Minibinder design against a DUF1934 domain-containing protein

The target is a DUF1934 domain-containing protein from Lactobacillaceae.

Target sequence: MDQLSTGVPVMIHLETHIKQDDNVSDYQLDVDGQLVQMGQNLYLRYLEPNDETGEKTPVTMKFTSEGEVHLTRNAEAELRLHFVSGKRVTARYKTPYGIMPIETVTPYLETSFKERPFSGNVKIDYLLYAGEELVGNYKIRLQFTA

Starting binder sequence: NSAEEEAEAEVLRLAGMLEFLKKPGRPLVTRRMLENLEDLVEDYENGVEPLEALRRYEERRAAN

A model of the two together, with the target as the first chain:
Amino acid sequence: MDQLSTGVPVMIHLETHIKQDDNVSDYQLDVDGQLVQMGQNLYLRYLEPNDETGEKTPVTMKFTSEGEVHLTRNAEAELRLHFVSGKRVTARYKTPYGIMPIETVTPYLETSFKERPFSGNVKIDYLLYAGEELVGNYKIRLQFTA
Amino acid sequence: NSAEEEAEAEVLRLAGMLEFLKKPGRPLVTRRMLENLEDLVEDYENGVEPLEALRRYEERRAAN
């Protein structure tokens, strides 16, 4: 009725463009996942494969009614990113050797959702900082369809 | 002393962080961040006192 077990199966297409140091990288993933609605919030959940280890990493994107996005990736390190359009906000990267203080700055954030079929389109352009050092530029383009 | 003991503990913590950040995956780290940690560990292994090793490390991070 409401909890994690009532999610709607979706197909997810994710592209991530990364510019870090002198390198530009593109990653692409097609994966099945689930969409859960809890109150005014939408939760997109999937397992990110690691082809080298066979290990799968749980990822959750939370979309709030205010238009914010939270991304949680739970591997050996716990990554929690928070995206608020035009704002510099605190993020969290927790490792076995301590928490690395990080922040996001999000110049572009667009989310759109529709029904029949239930689908969504997510665009996030962000900068990641560790203290005052720019770690990289990231562009996320995600589509899902039930 | 207590300050030097605390500095040594921090150096060892950062050494562990370096080894963790070097693991494969999609690390949240630049080459410069890794090099700064590597230089810290090298100073420590060469006998630089922990407080001084940390001071150099912080200076390198701030320089660029």
């Amino acid at each position: 009725m409401d909890q994690l077990s009532t999610g709607v199966p979706v197909m997810i297409h994710l592209e991530t463009h990364i510019k870090q140091d002198d390198n530009v990288s593109d990653y692409q993933l097609d994966v099945d996942g689930q969409l859960v609605q809890m109150g005014q919030n939408l939760y997109l959940r999937y397992l990110e494969p690691n082809d080298e280890t066979g290990e799968k990493t749980p990822v959750t994107m939370k979309f709030t009614s205010e238009g914010e996005v939270h991304l949680t990736r739970n591997a050996e390190a716990e990554l929690r990113l928070h995206f608020v359009s035009g704002k510099r906000v605190t993020a969290r990267y927790k490792t076995p050797y301590g928490i690395m203080p990080i922040e996001t700055v999000t110049p572009y954030l667009e989310t759109s959702f529709k029904e029949r079929p239930f689908s969504g389109n997510v665009k996030i352009d962000y900068l990641l900082y560790a203290g005052e050092e720019l770690v990289g530029n990231y562009k996320i383009r995600l589509q899902f369809t039930a | 002393n207590s300050a030097e003991e605390e500095a040594e503990a921090e150096v060892l913590r950062l050494a562990g962080m370096l080894e963790f950040l070097k693991k494969p995956g999609r690390p949240l780290v630049t080459r410069r961040m890794l090099e700064n940690l590597e230089d810290l560990v090298e100073d420590y292994e060469n006998g630089v006192e922990p407080l001084e090793a940390l001071r150099r490390y912080e200076e390198r991070r701030a320089a660029n």

Each variant's structure and change in binding are computed predictions, not measurements.

1. The predicted effect of Gly16→Ala/Phe20→Tyr/Arg26→Phe/Arg31→Phe on binding is negative. In the starting binder, Phe20 of the first helix lies against target Glu76, Ala77, Tyr93, Thr95, Pro96 and Tyr97, and Arg26 of the loop pairs with target Glu48. The changes add a hydroxyl to that ring and remove the charge pair. Either could matter, but the variant cannot be placed reliably. The starting design remains the baseline.

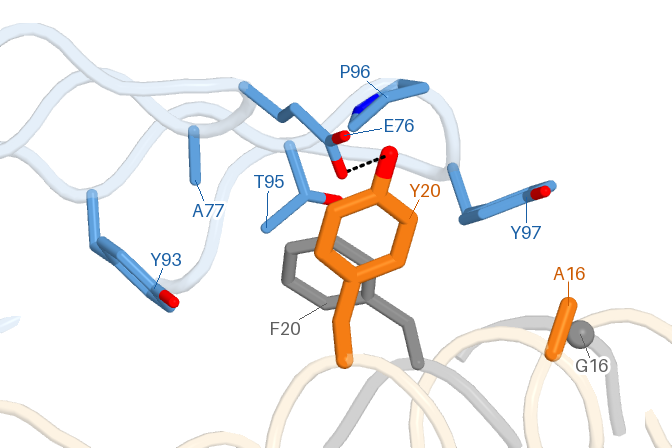
Phe20→Tyr and Gly16→Ala near target Glu76, Tyr93 and Tyr97, with old side chains gray, new ones orange and target residues blue. Dashes in these pictures mark polar contacts in a single prediction; the text counts only contacts that most of the models share.

2. With Met17→Tyr/Val29→Ser, predicted affinity decreases, and the baseline stands. Binder Met17 rests on Thr95, Tyr97 and Gly98 in a target loop, while binder Val29 hydrogen-bonds through its backbone to target Gln20. Serine could keep a backbone bond, so the cost may lie in lost nonpolar surface or in a rigid ring replacing flexible methionine. The variant's model is too uncertain to tell.

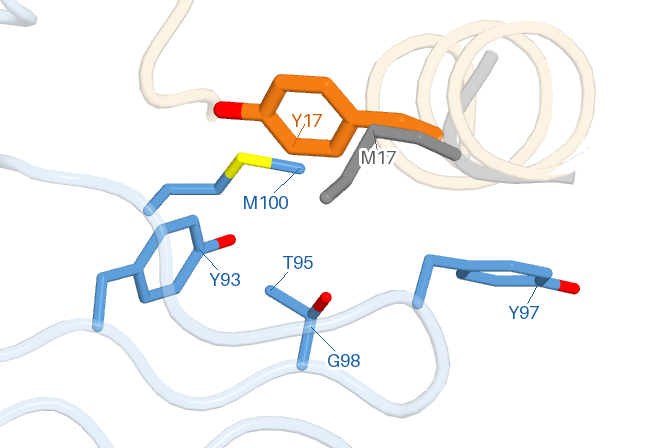
Met17→Tyr beside target Thr95, Tyr97, Gly98 and Met100.

3. Binding-wise, the Met33→Gln variant is predicted to be improved, and it becomes the baseline. On the binder's second helix, methionine lay against target Met100, Ala130 and Glu133. Glutamine still touches Glu133 and adds a hydrogen bond to the backbone of Ala130. An amide of similar length seems to suit this strand, even though binder Arg26 loses its salt bridge and binder Val29 and Arg31 lose their backbone hydrogen bonds.

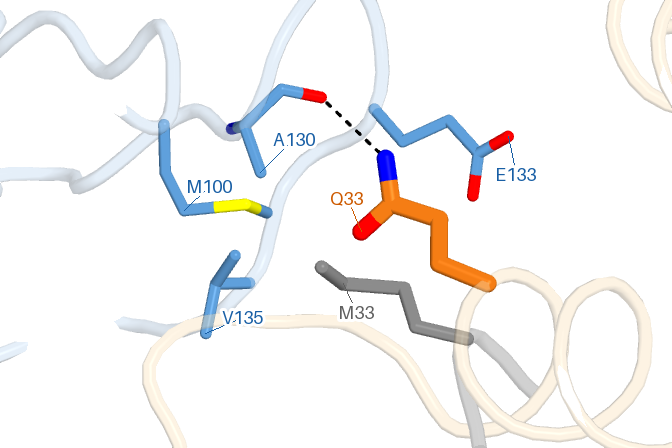
Met33→Gln with target Met100, Ala130 and Glu133.

4. With Met17→Leu/Leu28→Phe on the binder, modelled affinity is greatly decreased relative to the baseline, which is kept. Binder Leu28 reaches from the loop to target Leu79, Tyr93 and Leu128, a nonpolar patch where phenylalanine may be too bulky. Branched leucine may also follow the target loop less well than binder Met17 does. No dependable complex emerges to separate these possibilities.

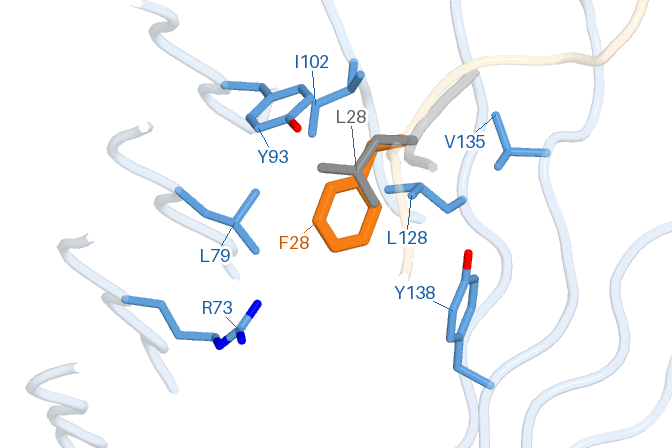
Leu28→Phe among target Leu79, Tyr93, Ile102 and Leu128.

5. The Gly16→Met variant's predicted affinity is lower than the baseline's, so the change is dropped. Gly16, in the binder's first helix, only grazes target Tyr97. Methionine usually favors a helix more than glycine does, so the loss hints at too little room for a long side chain, although the variant's placement is uncertain.

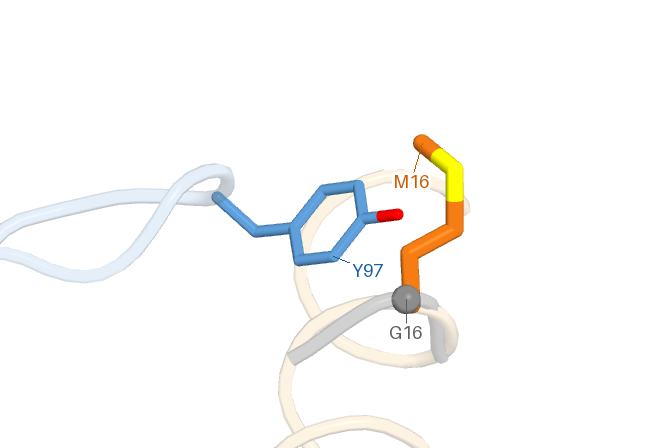
Gly16→Met next to target Tyr97.

6. The computed effect of Leu21→Lys/Leu28→Met/Thr30→Ile/Asn64→Thr on binding is negative, and none is kept. Binder Thr30 hydrogen-bonds to target Glu133, which an isoleucine side chain cannot do. Lysine at binder position 21 would bring charge near target Tyr93 and Met100, while binder Asn64 has no lasting contact to lose. Without a trustworthy bound structure, the cause stays unassigned.

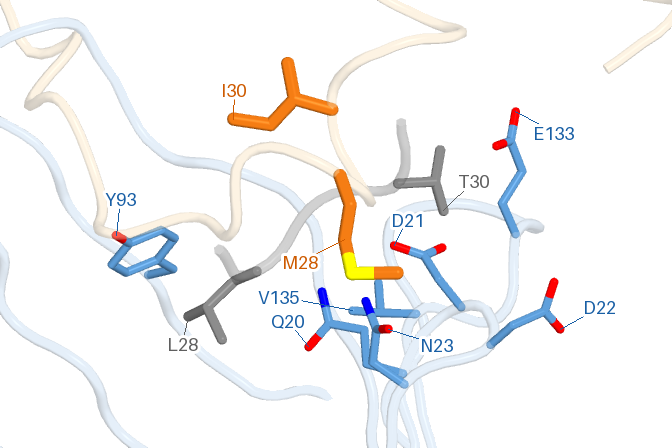
Leu28→Met and Thr30→Ile, overlaid on the earlier design's pose, with target Tyr93, Glu133 and Val135.

7. With Pro24→His/Pro27→His, affinity is expected to increase, and both changes carry forward. Binder Pro24, at the end of the first helix, only brushed target Glu52; His24 leans on target Glu76. In the binder's loop, Pro27 made a backbone hydrogen bond to target Gln20. His27 bonds to that glutamine, touches target Ile18 and makes a backbone bond to target Tyr138. Replacing proline frees the backbone and supplies hydrogen-bond donors, which may help the loop settle against the target's strands.

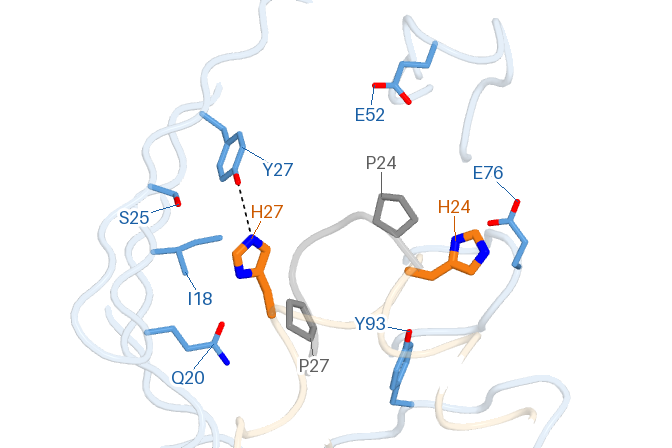
Pro24→His and Pro27→His with target Ile18, Gln20, Glu52 and Glu76.

8. In predicted binding, the Phe20→His/Gln33→Met variant is impaired, leaving the baseline in place. Binder His20 gains a hydrogen bond to target Tyr93 but lacks phenylalanine's contacts with target Ala77 and Pro96. Binder His27 also loses its bond to target Gln20. Restoring Met33 reverses a favorable change and may contribute, though Gln33 makes only glancing contact in this baseline.

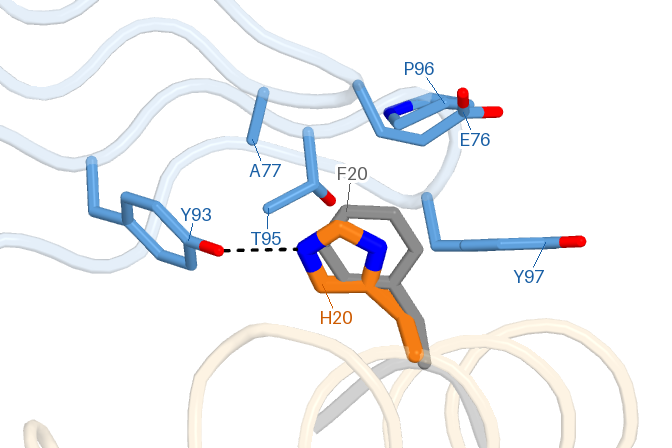
Phe20→His with target Ala77, Tyr93, Pro96 and Tyr97.

9. With His24→Tyr/Leu28→Ile on the binder, computed affinity is increased, making this the new baseline. Binder Tyr24 keeps the contact with target Glu76 and adds a backbone hydrogen bond to target Tyr93. Binder Ile28 stays on that tyrosine and trades target Leu79 for Leu128. Binder Gln33 also regains its bond to target Ala130. The larger ring and shifted branch may seat the loop better, but neither is tested alone.

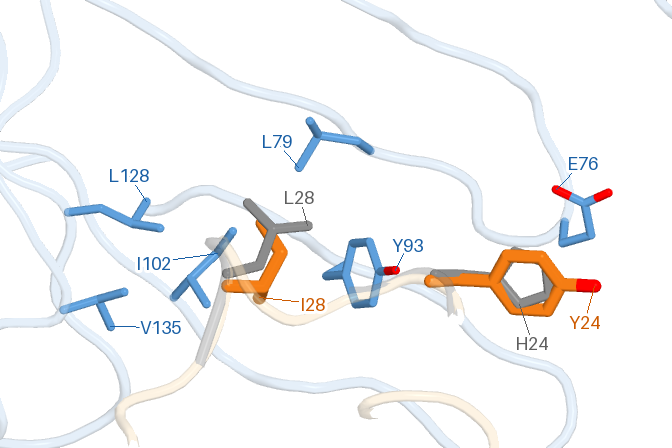
His24→Tyr and Leu28→Ile with target Glu76, Leu79, Tyr93 and Leu128.

10. The Gly16→Val/His27→Leu/Val29→His/Arg32→Phe variant's modelled affinity is much lower than the baseline's, and it is set aside. Nonpolar side chains cannot replace the hydrogen bond from binder His27 to target Gln20 or the salt bridge from binder Arg32 to target Glu133. Valine also adds bulk at binder position 16. All are plausible costs, but no convincing binding arrangement is found.

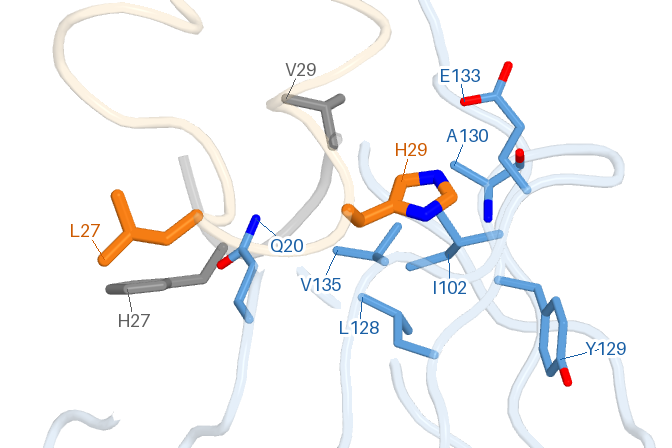
His27→Leu and Val29→His, overlaid on the earlier design's pose, with target Gln20, Leu128 and Val135.

11. The predicted effect of Tyr24→Ile/Arg32→Ala on binding is strongly negative, so the baseline holds. Alanine removes the binder's charge pairing with target Glu133, and isoleucine replaces the ring resting on target Glu76. The variant's position is unresolved. Both designs lacking binder Arg32 fall sharply, which suggests that its salt bridge matters, although each carries other changes.

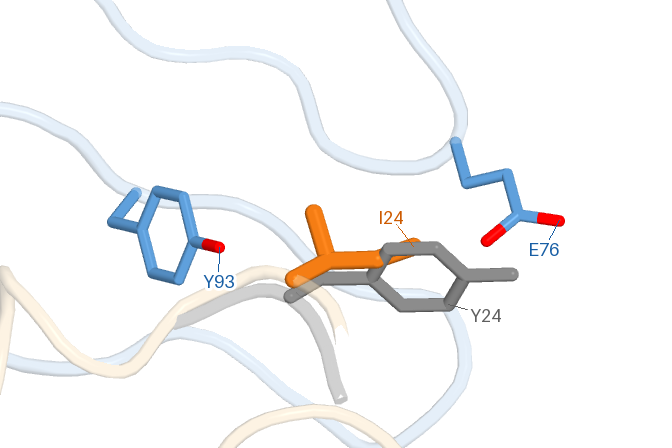
Tyr24→Ile beside target Glu76 and Tyr93.

12. With Phe20→His/Leu21→Met/Val29→Ile/Glu45→Arg, affinity is predicted to increase, and all four changes enter the baseline. Binder His20 hydrogen-bonds to target Tyr93 and retains phenylalanine's neighbors except target Pro96. Binder Met21 extends leucine's contact with target Met100 to Tyr93, and binder Ile29 now reaches Met100 too, keeping its backbone bond to target Gln20. Binder position 45 makes no consistent contact before or after. Fuller nonpolar packing may explain the gain; since His20 also appears in design 8, its value may depend on the accompanying residues.

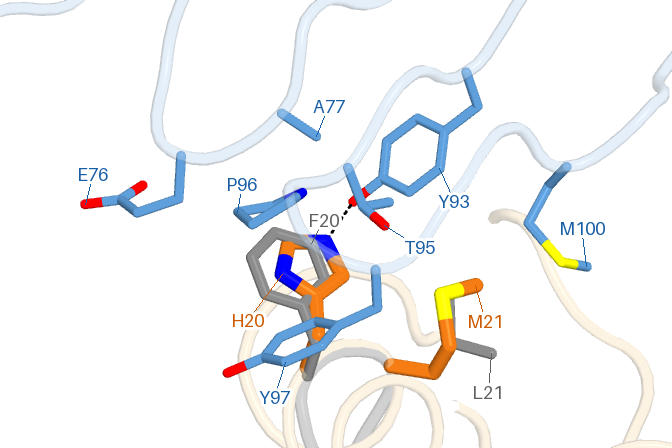
Phe20→His and Leu21→Met with target Tyr93, Pro96, Tyr97 and Met100.

13. Binding-wise, the Ile28→Val/Gln33→Tyr variant is modelled as impaired and is not kept. Binder Val28 still meets target Tyr93 and picks up Leu128. Binder Tyr33 lies against target Met100, giving up glutamine's hydrogen bond to target Ala130 and its contact with Glu133. Losing the amide looks the likelier cause, though the changes are not separated.

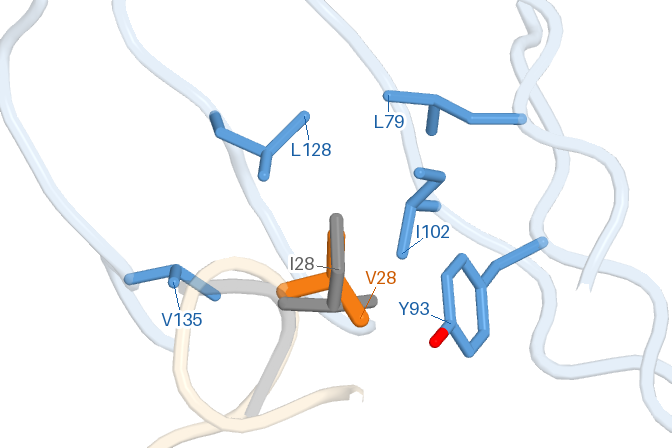
Ile28→Val among target Leu79, Tyr93, Ile102 and Leu128.

14. With Arg13→Val/Gly16→Glu/His20→Ser/Met21→Trp on the binder, expected affinity is sharply decreased relative to the baseline, which stays. All four sit in the first helix. Valine cannot match arginine's reach to the backbone of target Tyr97, and serine covers far less surface than histidine. Glutamate and tryptophan may crowd their sites. These readings rest on the old contacts, because the new complex is poorly defined.

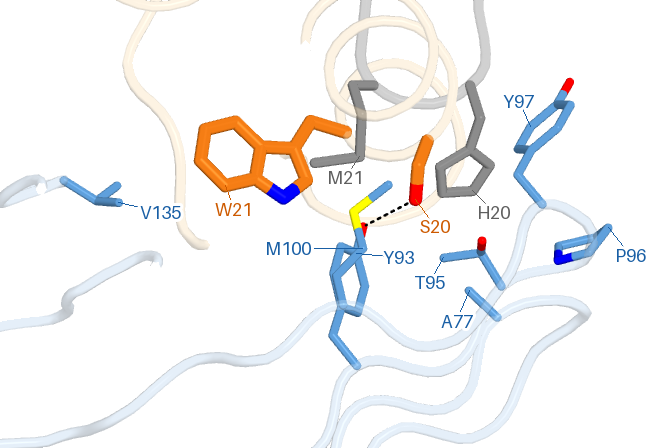
His20→Ser and Met21→Trp with target Ala77, Tyr93, Tyr97 and Met100.

15. The Arg26→Asn/Gln33→Tyr variant's computed affinity is far lower than the baseline's, and both changes are discarded. Binder Asn26 preserves the backbone hydrogen bond to target Gln20, while binder Tyr33 again exchanges the bond to target Ala130 for contact with Met100. Binder His20 also slips off target Ala77. Losing positive charge near an acidic surface may add to the cost, but the contacts do not clearly explain so large a drop.

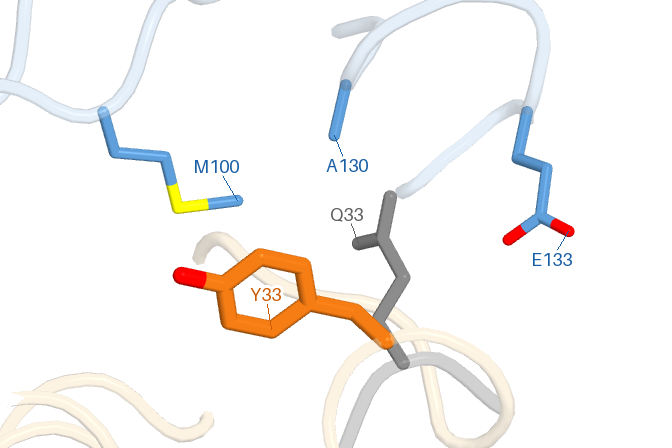
Gln33→Tyr with target Met100, Ala130 and Glu133.

16. The modelled effect of Thr30→Ile on binding is strongly negative, so threonine stays. In the binder's loop, isoleucine still touches target Glu133 and Val135 but lacks the hydroxyl to bond with the glutamate. Nearby binder Gln33 also loses its hold on target Ala130 and Glu133. This isolated change suggests that the threonine's hydrogen bond helps position the start of the second helix, and that packing alone cannot substitute.

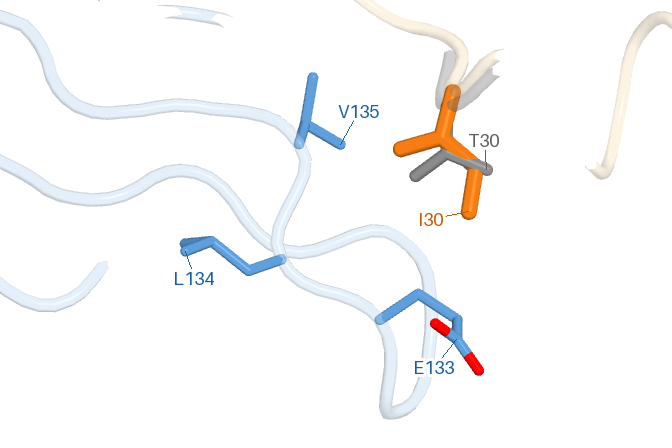
Thr30→Ile against target Glu133, Leu134 and Val135.

17. With Arg13→Met/His20→Ser, affinity is expected to decrease greatly, and the baseline is retained. Methionine cannot donate arginine's side-chain hydrogen bond to the backbone of target Tyr97. Serine is probably too small to span target Glu76, Tyr93 and Tyr97 as histidine does. The binder has no reliable placement, and as in design 14, the two losses cannot be told apart.

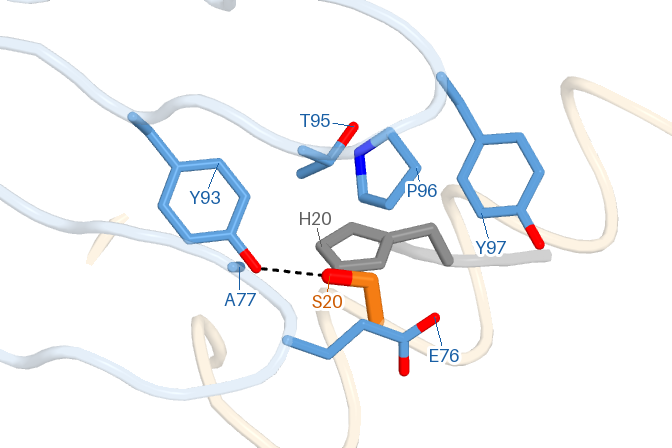
His20→Ser with target Glu76, Tyr93, Thr95 and Tyr97.

The best overall is design 12, predicted to bind far better than the starting binder, with a confidently modelled interface. It carries Phe20→His/Leu21→Met/Pro24→Tyr/Pro27→His/Leu28→Ile/Val29→Ile/Met33→Gln/Glu45→Arg.

Final binder sequence: NSAEEEAEAEVLRLAGMLEHMKKYGRHIITRRQLENLEDLVEDYRNGVEPLEALRRYEERRAAN

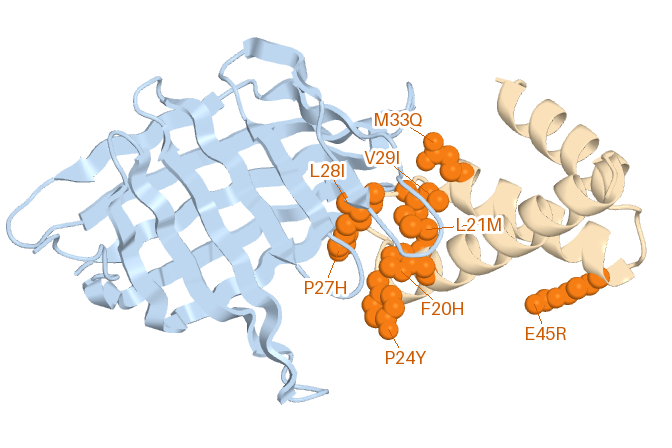
The whole final complex, with the target pale blue, the binder pale orange and side chains that differ from the start as orange spheres.

The predictions favor polar partners for target Ala130 and Glu133. The clearest evidence, from single changes, supports a hydroxyl at binder Thr30 and an amide at binder Gln33. A positive charge at binder Arg32 also appears useful.

Around target Tyr93, Tyr97 and Met100, they favor a binder helix with a long hydrogen-bond donor at Arg13, flexible methionines at 17 and 21, and rings at His20 and Tyr24, which also meet target Glu76. In the binder's loop, they favor a polar His27, backbone bonds from positions 26 and 29 to target Gln20, and branched nonpolar side chains at 28 and 29. These preferences come from combined changes and are less certain.

The predictions argue against adding bulk at binder Gly16 or replacing Thr30 or Gln33 with more hydrophobic residues. More tentatively, they disfavor shrinking binder position 20 to serine, putting large aromatics at 17, 21 or 28, and removing the arginines at 13, 26 or 32.